# A minibinder for a Brassicaceae TIR domain-containing protein

Our target is a TIR domain-containing protein from Brassicaceae.

Target sequence: MDLSSSSSRSWRFQVFPSFHGADVRVSFLSHLRKQFERNGIIMFNDQEIQRSQIIKPELTRAIQESRILIVVLSQSYASSSWCLNELVEILKCKETAGQIVMTIFYKVDPSDVRKQIGKFGEAFKKTCEGRTQAEIQSWTPFNFI

Starting minibinder: MSKEEKAAAKIKLLILKIINKASGDNAEIDYENGKATLYITDKKDKEEAKKRLEKIEKKLKKQ

Modelled complex:
Amino acid sequence: MDLSSSSSRSWRFQVFPSFHGADVRVSFLSHLRKQFERNGIIMFNDQEIQRSQIIKPELTRAIQESRILIVVLSQSYASSSWCLNELVEILKCKETAGQIVMTIFYKVDPSDVRKQIGKFGEAFKKTCEGRTQAEIQSWTPFNFI
Amino acid sequence: MSKEEKAAAKIKLLILKIINKASGDNAEIDYENGKATLYITDKKDKEEAKKRLEKIEKKLKKQ
Repeated sequence: MDLSSSSSRSWRFQVFPSFHGADVRVSFLSHLRKQFERNGIIMFNDQEIQRSQIIKPELTRAIQESRILIVVLSQSYASSSWCLNELVEILKCKETAGQIVMTIFYKVDPSDVRKQIGKFGEAFKKTCEGRTQAEIQSWTPFNFI
Repeated sequence: MSKEEKAAAKIKLLILKIINKASGDNAEIDYENGKATLYITDKKDKEEAKKRLEKIEKKLKKQ
């Protein structure tokens, strides 16, 4: 079935996945990509763009042009400022454009994520080392998950 | 249900089918405040899965 619907908008992607590759790429995301391809679901693929060539405006645009935004919250997700910045943009798009956000808690306790404790909280604290208070405060959207 | 919501529902079901059949992990949909959440647990760790389900049930009762 074609999930690209254009009653009032045209979507470049049907799905944008925000994830930490070390946790999920082989064990989960590769299976998801295969099945989405089989079902004609167009998903943003960062492997076609080398990581060193991905710039923030292109990621922001891909998020804004995706019908459904999938956030895969795993142990190391908060260890990446890229993931945290993507999450901020994703939640902004939900608020301003009404895009649908799907949250997947991958082998993590949702309570640990929301309270920023356990292994998830340790990863977040380490990412915050040496950052400005304004930047750290921008990354507290976990209360809304 | 809007076209976007119907598309999201179909994608959720596809994800659940993938998780339950291909990975051996359990999956559960938690629908709160207009968002969809999916829990993925390792089937080999039944005790942890049991504890997670108990926490979810307590959370749902508070609402």

Every structure and binding effect we discuss is predicted by computer, not measured in a laboratory.

## 1. T37→V and R52→Q

Together, T37→V and R52→Q seem to do nothing for predicted binding. In the starting design, T37 lies on the binder's second strand, against target F105, while R52, on its second helix, has no lasting contact with the target. Valine is close to threonine in shape, but this candidate cannot be placed reliably, so we can't say whether it keeps that contact. The starting design remains the current lead.

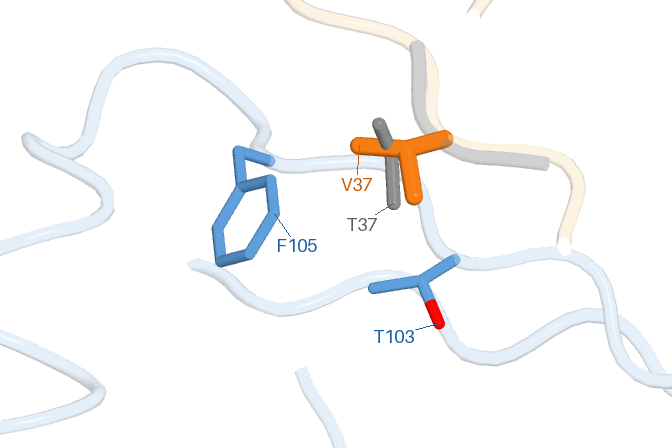
T37→V beside target T103 and F105, with the old side chain gray, the new one orange and target residues blue. Each close-up shows one of several predicted models, with close polar atoms joined by dashes; the text goes by what most predictions agree on, which may be fewer bonds.

## 2. I15→E and T37→S

Our model estimates that I15→E with T37→S diminishes binding. I15 projects from the binder's first helix onto target L32, F36 and I104, all hydrophobic. Glutamate would bring a charge to that oily surface, which is usually costly, and serine offers target F105 less to touch. With two mutations and an uncertain pose, that is only an inference. We keep neither.

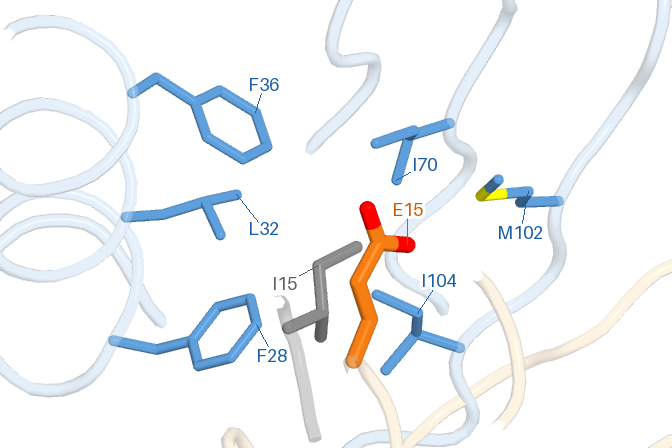
I15→E, with the variant laid onto the earlier pose, among target F28, L32, F36, I70, M102 and I104.

## 3. A36→H

The A36→H variant gains a great deal of predicted affinity. Position 36 sits in the loop just before the binder's second strand, where alanine contributes only a backbone hydrogen bond to target T103. Histidine keeps that bond and lays its ring against target I100 and M102. Binder L38 now reaches M102 too, although binder I11 and I15 let go of target I41 and F36, respectively.

The gain probably comes from covering hydrophobic surface that alanine is too short to reach. This candidate becomes the current lead.

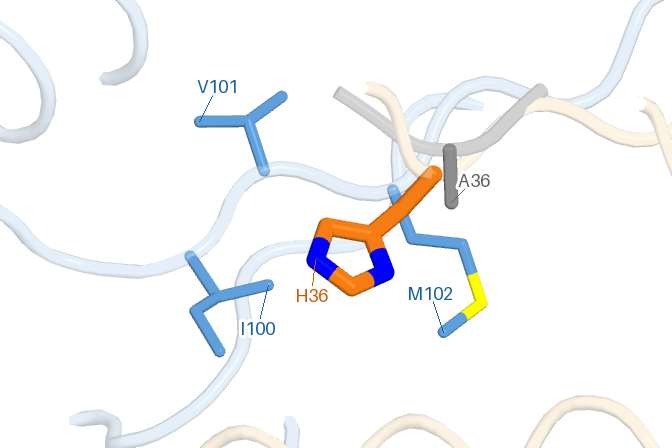
A36→H beside target I100, V101 and M102.

## 4. L14→A

With L14→A in place, predicted binding is weaker than for the current lead. On the binder's first helix, L14 spans target F36 and N39. Alanine still touches F36 but falls short of N39, and binder A8 also loses target I100. Leucine's extra reach appears to matter, so it stays.

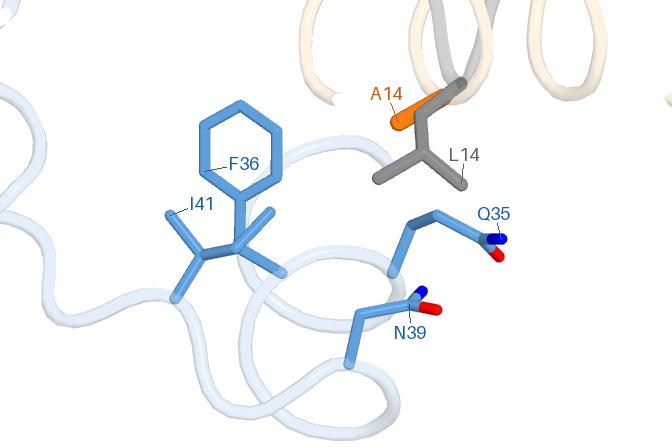
L14→A near target Q35, F36, N39 and I41.

## 5. I40→A and R52→E

Per the model, I40→A with R52→E probably lowers affinity sharply. I40, on the binder's second strand, does two jobs: its backbone hydrogen-bonds to target F105 and K107, and its side chain nestles against target F28, I104 and Y106. Alanine keeps the bonds and loses the packing. Binder D42's salt bridge to target K107 goes too, as does binder L38's contact with target M102.

Position 52 has no steady contact either way, so I40→A is the likelier cause, though we can't exclude the charge reversal. The current lead stands.

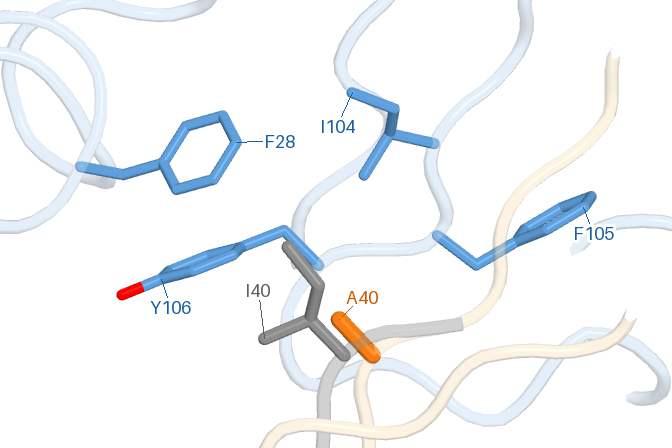
I40→A facing target F28, I104, F105 and Y106.

## 6. I11→M and I40→L

The combination of I11→M and I40→L seems to hurt predicted binding badly. On the binder's first helix, methionine at 11 keeps target I68 but trades F36 and M102 for I41. Leucine at 40 holds on to target Y106 and the backbone bond to F105, but loses F28, I104 and the bond to K107. The whole binder shifts.

Both replacements are hydrophobic, which suggests that shape matters as well, at one position or both. We carry neither forward.

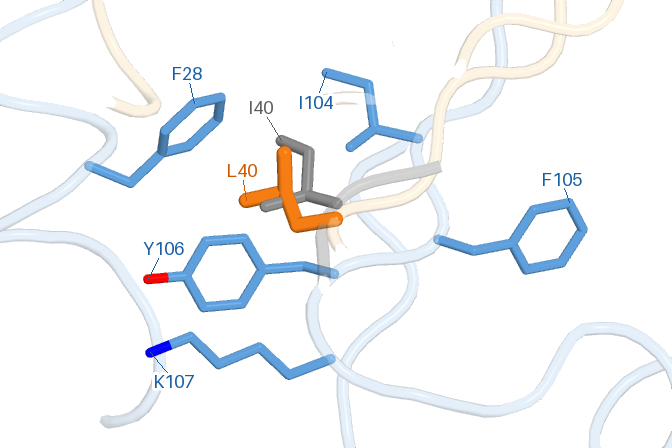
I40→L with target F28, I104, F105, Y106 and K107.

## 7. A7→D and L14→F

Our model estimates that A7→D with L14→F weakens binding. Early in the binder's first helix, A7 only grazes target R67 and I68, and aspartate finds no steady partner. Phenylalanine at 14 leaves target F36 and N39 for M1, L3 and I41. As the pose moves, binder I11 gives up target F36 and M102 for I100.

The ring may fit poorly where leucine sits, but the aspartate could share the blame. The current lead is unchanged.

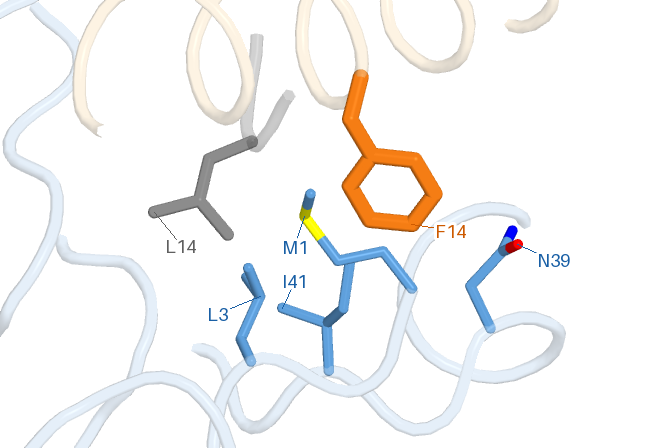
L14→F, with the old binder laid onto the new pose, near target M1, L3, N39 and I41.

## 8. L38→F

The L38→F variant loses predicted affinity. L38 sits on the binder's second strand, with its side chain on target M102 and I104 and its backbone bonded to target T103 and F105. Phenylalanine keeps all of this, so the contacts don't explain the loss. Perhaps a rigid ring is awkward in this space. We stay with leucine.

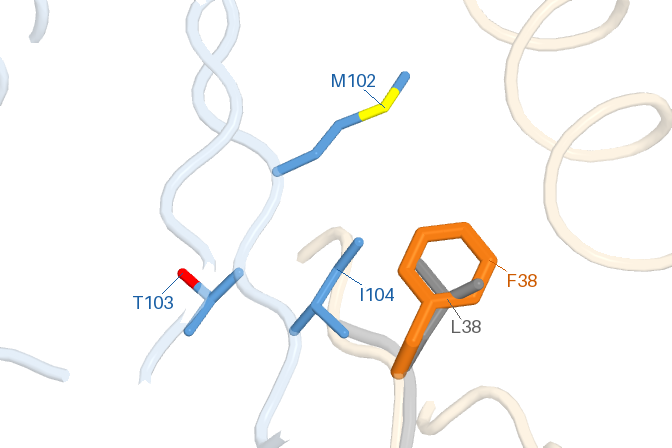
L38→F against target M102, T103 and I104.

## 9. L14→H and I56→D

With L14→H and I56→D in place, binding is expected to be weaker than for the current lead. The more polar histidine loses leucine's hold on target F36 and only brushes N39 and I41. The binder shifts, and its I11 again comes off target F36 and M102.

Position 56 has no steady target contact before or after, but an aspartate there could unsettle the binder's own second helix. Either mutation might be responsible, and both are dropped.

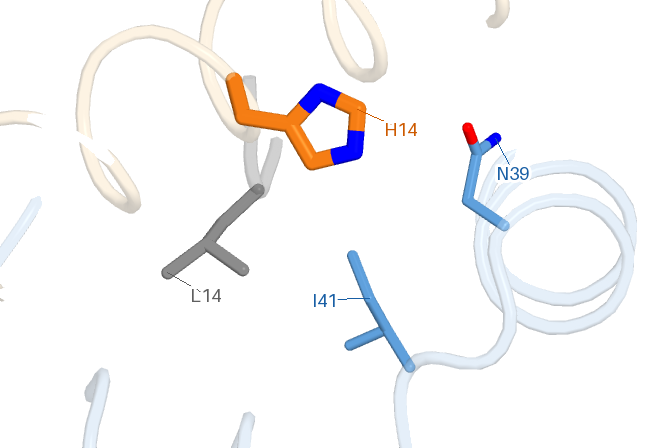
L14→H, with the old binder laid onto the new pose, beside target N39 and I41.

## 10. A7→V and H36→Q

Per the model, A7→V with H36→Q probably lowers affinity by a wide margin. No trustworthy pose emerges, so we must reason from the current lead. There, binder A7 is at the fringe of the interface, while H36 covers target I100 and M102. A flexible, polar glutamine may be a poor substitute for the flat ring, though the valine's effect can't be separated out. We keep A7 and H36.

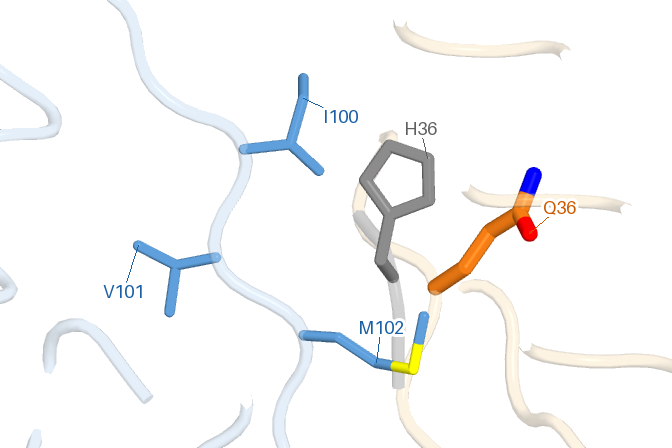
H36→Q near target I100, V101 and M102.

## 11. K3→W and I40→Q

Pairing K3→W with I40→Q seems to do serious harm to predicted binding. Again the pose is uncertain. K3, at the start of the binder's first helix, makes only glancing contact with target R67, whereas glutamine at 40 would put a polar amide against target F28, I104 and Y106. That mismatch is the more plausible explanation, although position 40 is never changed alone. The current lead stays.

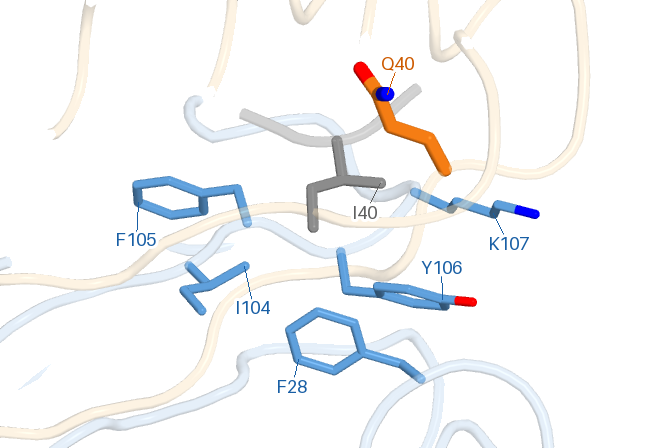
I40→Q, with the variant laid onto the earlier pose, among target F28, I104, F105, Y106 and K107.

## 12. L38→Y

Our model estimates that L38→Y greatly diminishes binding. The backbone bonds to target T103 and F105 survive, but tyrosine no longer packs against M102 or I104. Meanwhile, target F28 swaps binder I15 for I18.

Taken with the phenylalanine result, this suggests that aromatic rings suit position 38 poorly, and that a polar hydroxyl makes matters worse. We set this candidate aside.

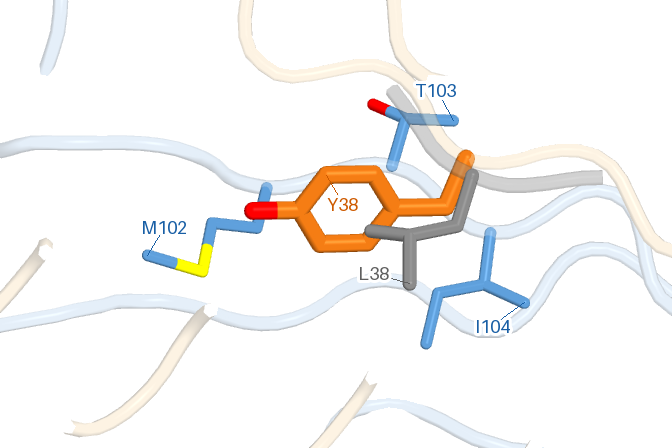
L38→Y beside target M102, T103 and I104.

## 13. K35→L

The K35→L variant loses a lot of predicted affinity. K35 lies in the binder's loop next to H36, close to target R114, so you might expect that removing a positive charge would relieve repulsion. Leucine does remove it, and makes only faint contact with target K94.

These contacts don't account for the drop. The loop may simply prefer a water-friendly residue here. Lysine stays.

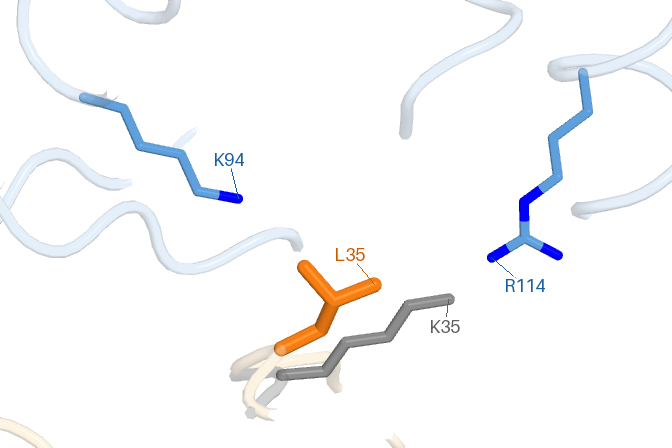
K35→L with target K94 and R114.

## 14. I18→S and L38→I

With I18→S and L38→I in place, predicted binding is stronger than for the current lead. On the binder's first helix, I18 rests on target H31, L32 and Q35. In a shifted pose, the smaller serine instead touches target F36 and hydrogen-bonds to N39. Isoleucine at 38 keeps the backbone bonds and target I104, though not M102. Along the helix, binder I11 leaves target F36 and I68 for R67, and binder K12 picks up target I100.

The two mutations may let the helix settle differently, but we can't credit either alone. This candidate becomes the current lead.

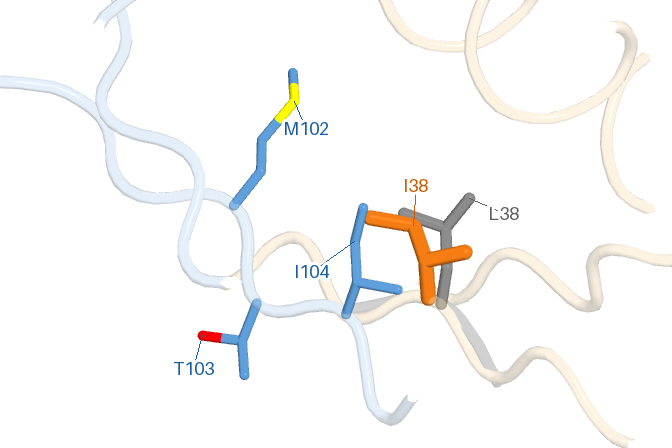
L38→I against target M102, T103 and I104.

## 15. A8→L and I15→V

Per the model, A8→L with I15→V probably boosts affinity. Both lie on the binder's first helix. A8 scarcely reaches target R67, whereas leucine packs against target I68 and I100. The pose shifts again, and position 15 moves from the target's V15, F36, I41, I68 and M102 to its F28 and I104. Binder I11 regains target F36, binder K10 hydrogen-bonds to target N39, and binder E4 reaches target I100.

Adding bulk at one spot while trimming another may seat the helix better. We carry both mutations into the current lead.

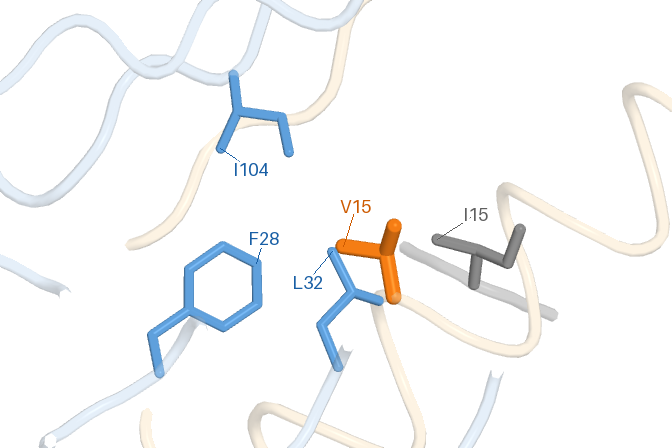
I15→V, with the old binder laid onto the new pose, near target F28, L32 and I104.

## 16. E4→P

The E4→P mutation seems to make no difference to predicted binding. Near the tip of the binder's first helix, E4 forms a salt bridge with target R67 and touches I100. Proline does neither, and binder K10's bond to target N39 and binder D25's packing against target K107 also disappear. These contacts apparently add little overall. With no gain, we keep glutamate.

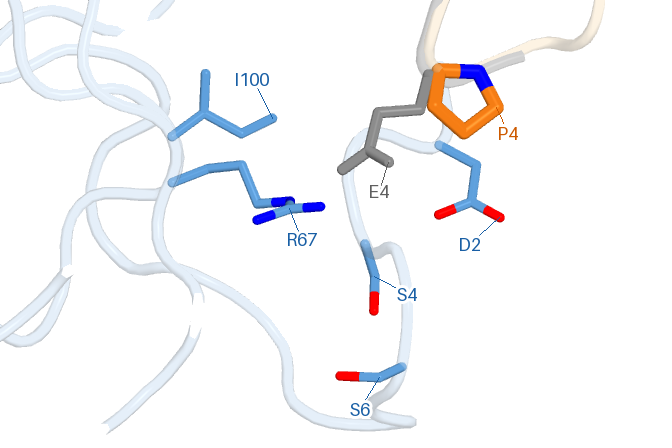
E4→P near target D2, S4, S6, R67 and I100.

## What this target wants

The best design is candidate 15, carrying A8→L, I15→V, I18→S, A36→H and L38→I. It is predicted to bind far better than the starting design, with a confidently modelled interface.

Final sequence: MSKEEKALAKIKLLVLKSINKASGDNAEIDYENGKHTIYITDKKDKEEAKKRLEKIEKKLKKQ

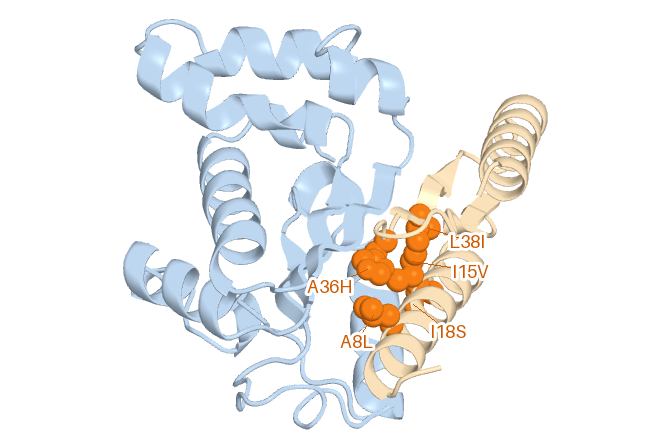
The final complex, with the target pale blue, the binder pale orange and side chains that differ from the start as orange spheres.

The predictions favor a binder strand that pairs its backbone with target T103, F105 and K107. Those bonds alone appear insufficient, so the side chains matter too. Histidine at binder position 36, covering target I100 and M102, is the clearest single gain. Position 38 favors leucine or isoleucine over an aromatic ring. Position 40 favors isoleucine against target I104 and Y106, since every candidate that replaces it does far worse, albeit alongside another mutation.

On the first helix, the predictions favor aliphatic side chains: L8 on target I68 and I100, I11 on F36 and M102, L14 on F36 and N39, and V15 on F28 and I104. A small serine is accommodated at 18, ending up against target F28, H31 and L32. The evidence for positions 8, 11, 15 and 18 comes only from paired mutations.

Finally, the predictions argue against shrinking L14, replacing K35 with leucine or, more tentatively, putting charged or polar groups at 14, 15 or 40. The salt bridge from binder E4 looks dispensable, and what this target mainly seems to reward is well-fitted hydrophobic packing beside a paired strand.